Biochemist: An aspartate on a helix, beside an exposed strand, marks this site on the ribosomal processing cysteine protease Prp from Holdemania.

The target sequence is: MIRIKLTERQGKAETLLAEGHAGYAEMGQDLVCAGVSCITIGTNNALDELAPGTFQSETREGYLKIRILNLDDPTAQLVLRTAWIQLQTIAESYPEFIKLKKQEV

The starting nanobody is: QVQLVESGGGLVQAGGSLRLSCAASGLVAFLLVVAWFRRAPGKEREFVAAIRWNTERTYYADSVKGRFTISRDHAKNTVSLQMNSLRPEDTAVYYCAAANTWSYAGRIYPEGYQYWGQGTRVTVSA

How do the two meet?

Structural biologist: Every structure and change in binding here is a computational prediction, not an observation. Numbering is sequential along each chain, with no antibody scheme. On the helix, the binder's CDR2 meets that aspartate, Asp48, through a salt bridge from Arg52 and a hydrogen bond from Thr55. In CDR3, Asn100 and Trp102 pair backbone to backbone with target strand residues Thr59 and Ser57, while CDR1 lies against the same strand.

Biochemist: Each step substitutes binder residues in the parent sequence, the best design so far. What happens with Tyr59His + Ser103Arg + Tyr104Arg?

Structural biologist: Tyr59 in CDR2 grazes target Asp48, while Ser103 and Tyr104 in CDR3 rest on target Gln56 and Gly53. The variant ranks worse. It has no reliable pose, and the three effects cannot be separated.

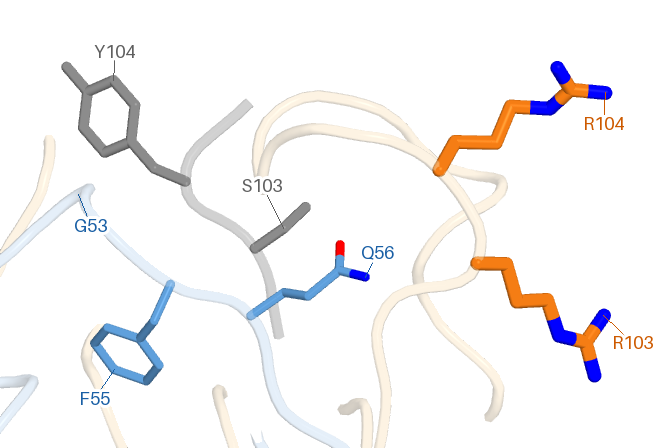
Ser103Arg + Tyr104Arg overlaid on the parent pose near target Gly53, Phe55 and Gln56, with old side chains gray, new ones orange and target residues blue. These views use one predicted model apiece and draw its polar contacts as dashes; the text follows the consensus of the predictions, so the two can differ.

Biochemist: And Phe30Tyr + Thr55Gln + Arg57Met?

Structural biologist: Phe30 in CDR1 lies against target Arg60 and Glu61, its backbone bonding to Thr59. Thr55 touches target Asn45, Asp48 and Glu49, and Arg57 touches target Pro52. This also ranks worse, with no dependable pose. Glutamine may fit poorly where the shorter threonine meets the helix, though nothing isolates that.

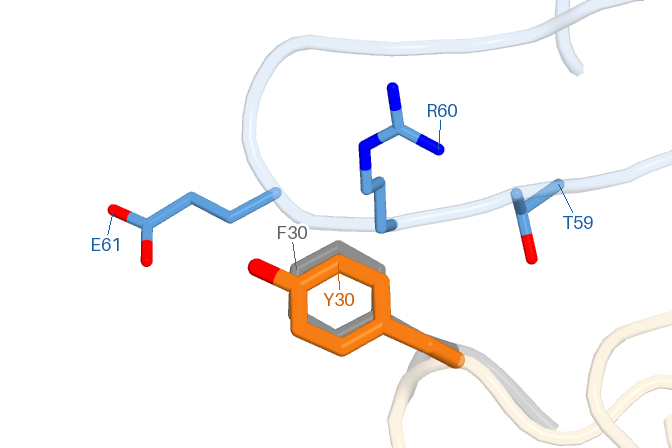
Phe30Tyr beside target Thr59, Arg60 and Glu61.

Biochemist: What about Phe30Ile + Asn100Leu?

Structural biologist: Both original residues hydrogen-bond to target Thr59. The pair is computed to be unfavorable. Its placement is uncertain, and losing either the aromatic ring or the small polar amide could be responsible.

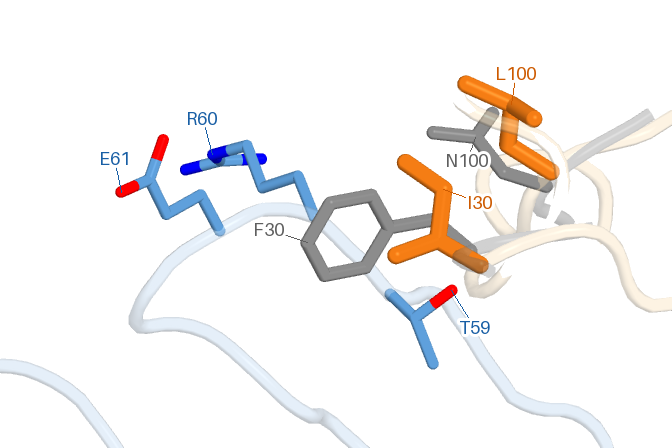
Phe30Ile + Asn100Leu overlaid on the parent pose near target Thr59, Arg60 and Glu61.

Biochemist: What does Leu32Gln do?

Structural biologist: Leu32 in CDR1 sits against target Ser57 and Thr59. The substitution ranks far better and enters the parent sequence. Gln32 hydrogen-bonds to both residues and to target Asn44, linking strand and helix. An amide probably suits this polar patch because it satisfies groups that leucine can only cover. Elsewhere, binder Arg57 gains hydrogen bonds to the backbone of target Asp48 and Glu49, while Asn100 loses one to target Thr59.

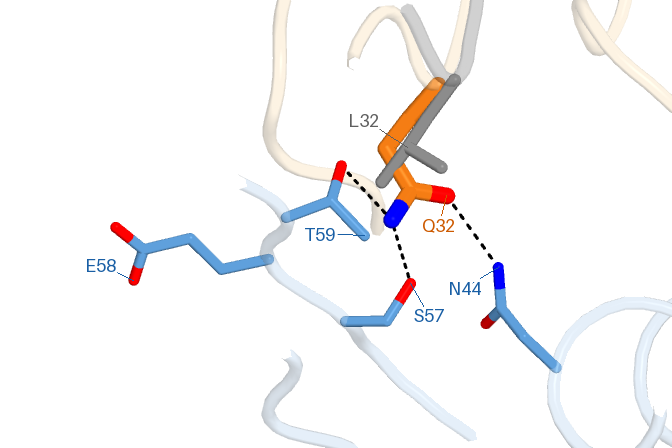
Leu32Gln among target Asn44, Ser57 and Thr59.

Biochemist: How does Gln32Leu + Arg52Lys compare?

Structural biologist: Gln32 holds those polar contacts, and Arg52 pairs with target Asp48. The result is computed to be unfavorable. Lysine keeps the salt bridge, but leucine gives up the hydrogen bonds, the likelier cause. Binder Arg57 also loses its bonds to the helix backbone.

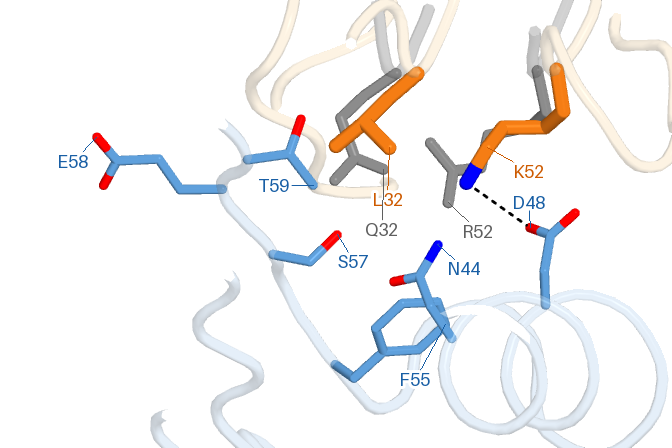
Gln32Leu + Arg52Lys near target Asn44, Asp48, Ser57 and Thr59.

Biochemist: And Gln32Leu + Val34Met + Arg52Lys?

Structural biologist: The additional position, Val34 in CDR1, has no consistent target contact. This version ranks far worse than the parent sequence and has no reliable pose. Only methionine distinguishes it from the previous step, so its bulk may disturb the nanobody's own packing.

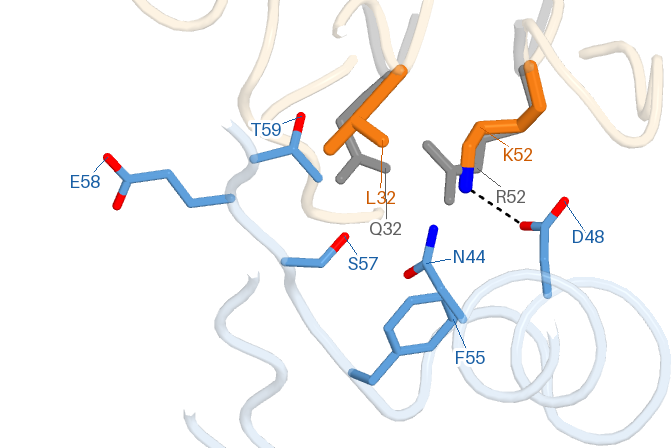
Gln32Leu + Arg52Lys with target Asn44, Asp48, Ser57 and Thr59.

Biochemist: What about Tyr104Gly?

Structural biologist: Tyr104 rests on Gly53 in a target loop. Glycine is computed to be strongly unfavorable, and the binder cannot be placed with confidence. Removing the side chain probably costs that contact and loosens CDR3.

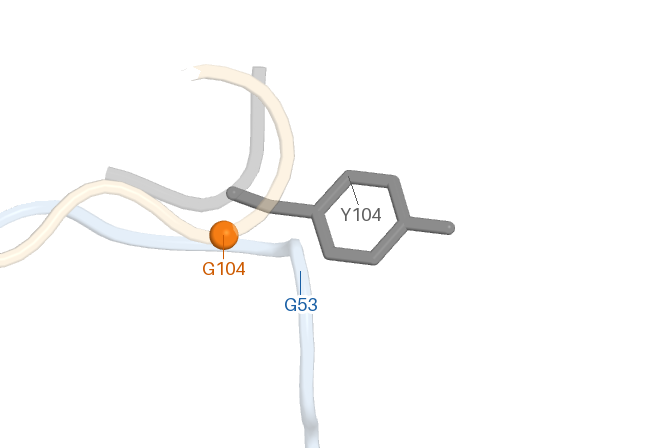
Tyr104Gly beside target Gly53.

Biochemist: How does Ser103Thr + Tyr104Glu fare?

Structural biologist: The old residues touch target Gln56 and Gly53, respectively. The pair ranks better and is carried forward. The new residues keep the same partners, and binder Arg57 loses its bond to target Glu49, so the contacts do not explain the gain. Threonine's preference for an extended backbone might help.

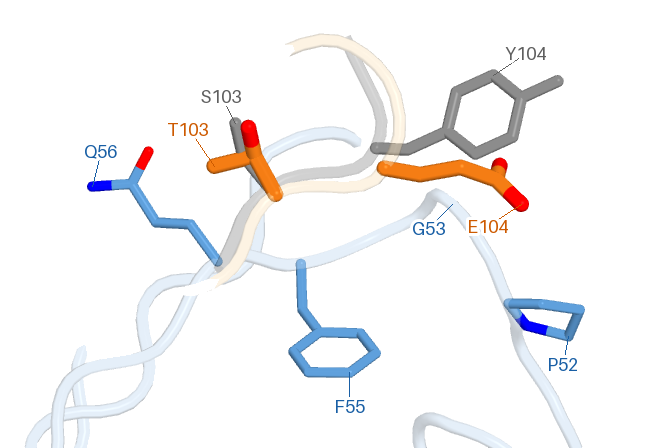
Ser103Thr + Tyr104Glu near target Pro52, Gly53, Phe55 and Gln56.

Biochemist: And Phe30Tyr + Asn54Gln + Ile108Val?

Structural biologist: Phe30 lies on target Arg60 and Glu61, Asn54 in CDR2 brushes target Ile41 and Asn45, and Ile108 in CDR3 has no steady partner. The ranking is essentially unchanged, so the parent sequence stays. Tyr30 adds packing against target Thr59 and Gln54 against target Asn45, without a net predicted benefit.

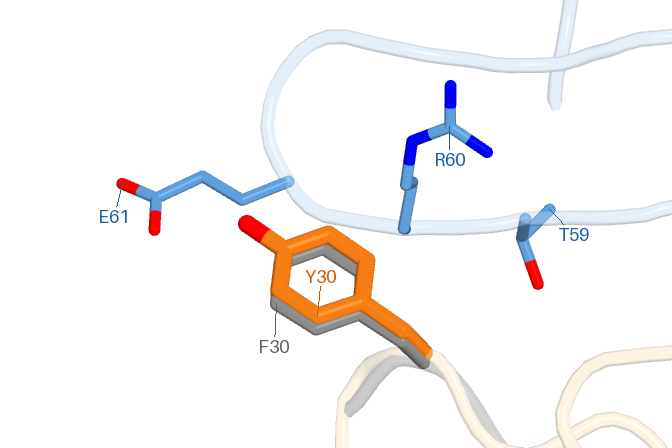
Phe30Tyr with target Thr59, Arg60 and Glu61.

Biochemist: What does Asn100Arg do?

Structural biologist: Asn100 bonds through its backbone to target Thr59. Arginine ranks far worse and leaves no trustworthy pose. Even a backbone contact can depend on the side chain, and a long one may disrupt the strand pairing.

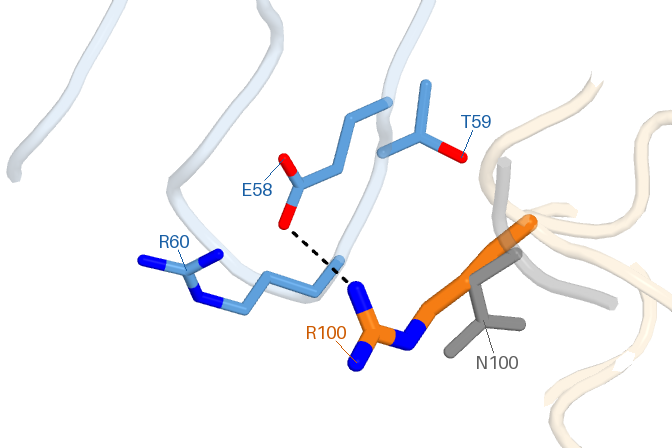
Asn100Arg near target Glu58, Thr59 and Arg60.

Biochemist: And Asn100Gln, which keeps the amide?

Structural biologist: The same pairing with target Thr59 is at stake. This too is computed to be strongly unfavorable, with an uncertain pose. Glutamine is just one methylene longer, which suggests that asparagine's size or backbone preferences matter more than polarity alone.

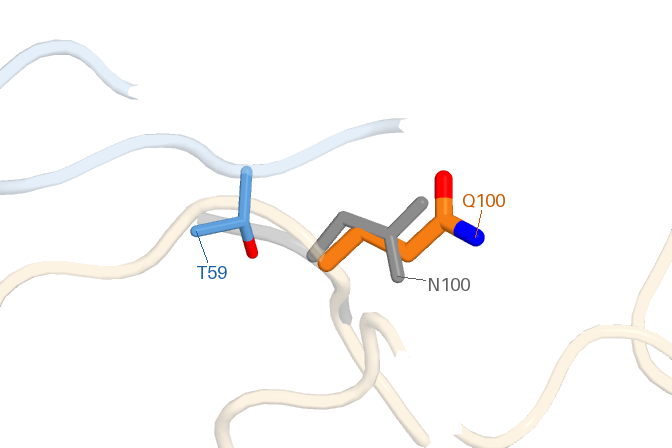
Asn100Gln overlaid on the parent pose beside target Thr59.

Biochemist: What about Thr103Ser + Ile108Val?

Structural biologist: Thr103 touches target Gln56, while Ile108 has no lasting target contact. Together they rank far worse, without a reliable pose. Val108 appears in the earlier neutral combination, casting suspicion on the lost threonine methyl. Yet serine gives a defined pose alongside binder Tyr104, so context probably matters.

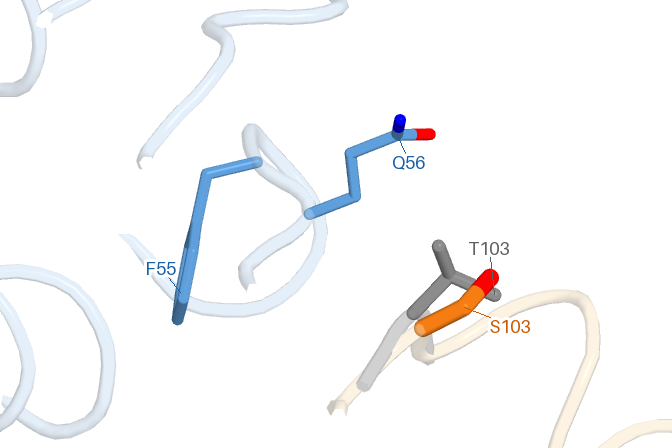
Thr103Ser overlaid on the parent pose near target Phe55 and Gln56.

Biochemist: How about Phe30Tyr + Tyr59Phe + Thr103Arg?

Structural biologist: Phe30 meets target Thr59 through Glu61, Tyr59 now has no steady target contact, and Thr103 touches target Gln56. The combination is computed to be favorable and becomes the parent sequence. Tyr30 adds packing on target Thr59, and Arg103 reaches target Leu69 as well as Gln56. Binder Arg57 leaves target Pro52 for a salt bridge with Asp48, although binder Glu104 also comes near that like charge. The longer reach and extra salt bridge may explain the gain, but no single substitution can claim it.

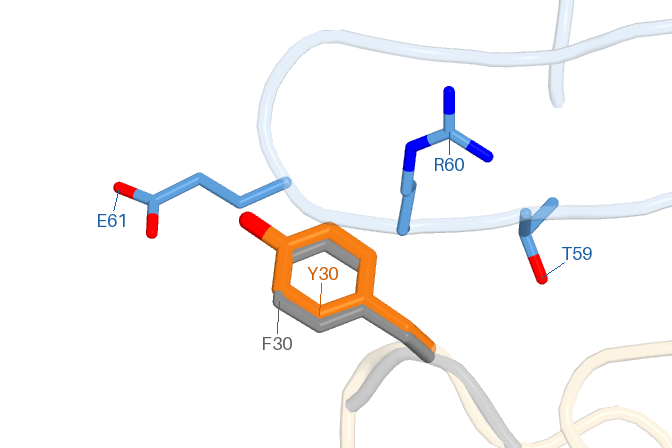
Phe30Tyr against target Thr59, Arg60 and Glu61.

Biochemist: What happens with Arg52Asn + Arg57Tyr + Asn100Asp?

Structural biologist: Both arginines pair with target Asp48, and Asn100 with target Thr59. The variant ranks far worse and cannot be placed reliably. Neutral residues cannot keep the salt bridges, and the new aspartate may be repelled by target Glu58.

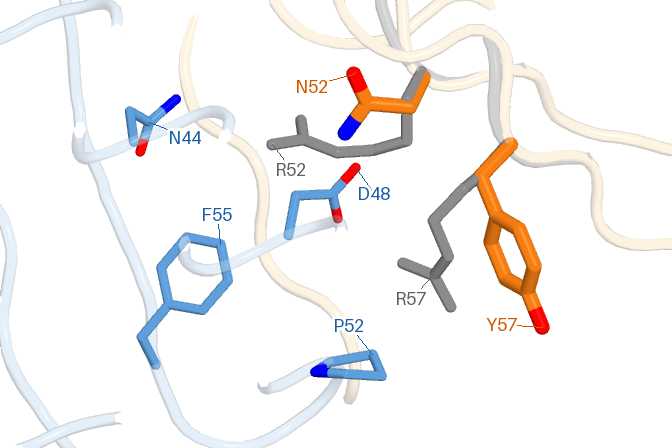
Arg52Asn + Arg57Tyr overlaid on the parent pose near target Asn44, Asp48 and Pro52.

Biochemist: And Tyr30Asn + Arg52Asn + Thr101Gln?

Structural biologist: Tyr30 covers target Thr59 through Glu61, Arg52 pairs with target Asp48, and Thr101 in CDR3 touches target Glu58. This set is computed to be strongly unfavorable. No clear pose emerges, but losing both ring and charge plausibly weakens the hold on strand and helix together.

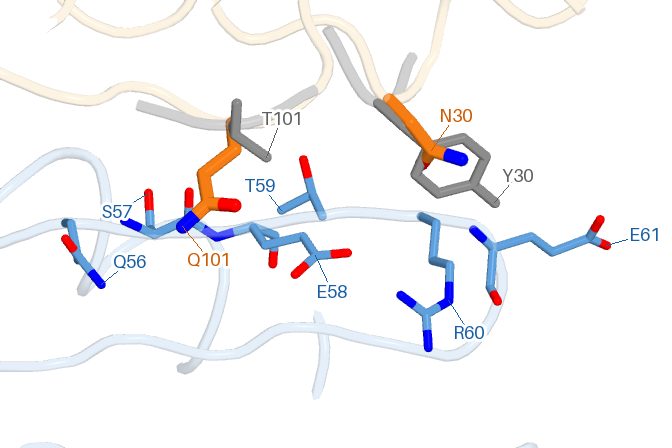
Tyr30Asn + Thr101Gln overlaid on the parent pose along target Gln56 through Glu61.

Biochemist: What about Asn54Thr + Arg57Leu + Asn100Tyr?

Structural biologist: Asn54 skims target Ile41 and Asn45, Arg57 pairs with target Asp48, and Asn100 bonds to target Thr59. It ranks far worse, with no dependable pose. Replacing Asn100 could suffice, given the single substitutions there, though leucine also removes a charge.

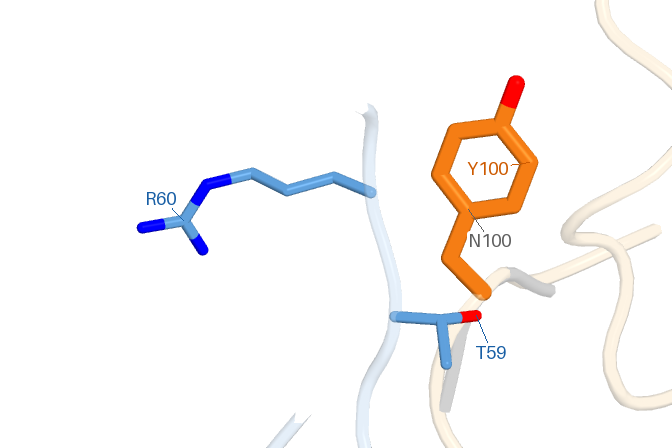
Asn100Tyr beside target Thr59 and Arg60.

Biochemist: How does Ala29Phe + Thr101Arg + Gly112Gln fare?

Structural biologist: Thr101 touches target Glu58, while Ala29 in CDR1 and Gly112 in CDR3 lack steady target contacts. The variant ranks worse. Phe29 reaches target Ile41, Arg101 lies against target Glu58 without a salt bridge, and Gln112 finds no partner. These contacts leave the decline unexplained.

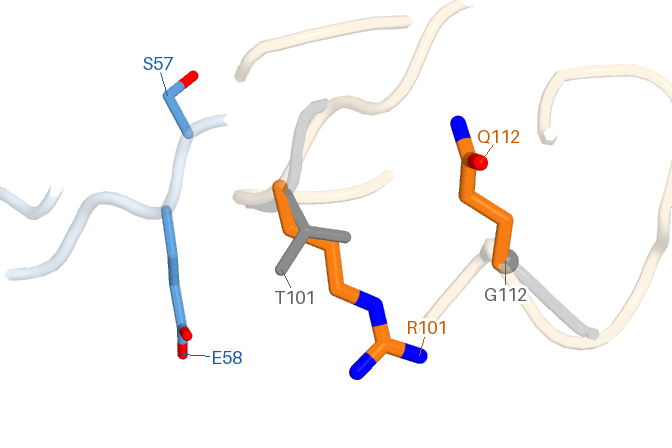
Thr101Arg + Gly112Gln with target Ser57 and Glu58.

Biochemist: And Tyr30Gln + Arg52Lys + Arg57Tyr?

Structural biologist: Tyr30 covers the end of the target strand, and both arginines engage target Asp48. The outcome is computed to be strongly unfavorable, and the pose is unresolved. Since Lys52 keeps its salt bridge in an earlier step, losing the ring at 30 or the charge at 57 seems likelier to matter.

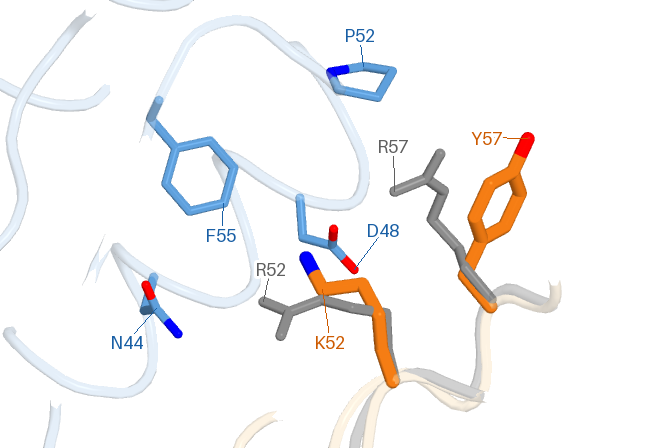
Arg52Lys + Arg57Tyr overlaid on the parent pose near target Asn44, Asp48 and Pro52.

Biochemist: Which design ranks best overall?

Structural biologist: The one carrying Phe30Tyr + Leu32Gln + Tyr59Phe + Ser103Arg + Tyr104Glu. It ranks far better than the start, with a confidently predicted interface.

Its sequence is: QVQLVESGGGLVQAGGSLRLSCAASGLVAYLQVVAWFRRAPGKEREFVAAIRWNTERTFYADSVKGRFTISRDHAKNTVSLQMNSLRPEDTAVYYCAAANTWREAGRIYPEGYQYWGQGTRVTVSA

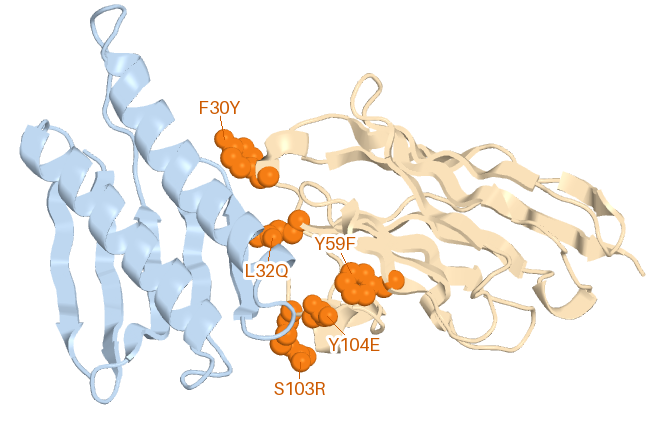
The final complex, with the target pale blue, the binder pale orange and side chains that differ from the start as orange spheres.

Biochemist: So what does this target want from a binder?

Structural biologist: The predictions most clearly favor glutamine at binder position 32, hydrogen-bonding to target Asn44, Ser57 and Thr59, and asparagine at 100, whose backbone joins that of Trp102 in pairing with the target strand. They also favor surrounding target Asp48 with positive charges at 52 and 57 and a threonine at 55, and keeping an aromatic ring at 30, though that evidence comes from combined substitutions. Threonine or arginine at 103 suits target Gln56 when glutamate occupies 104.

They disfavor leucine at 32, methionine at 34, longer side chains at 100 and glycine at 104. On this largely polar surface, matched hydrogen bonds and charges appear to count for more than added packing alone.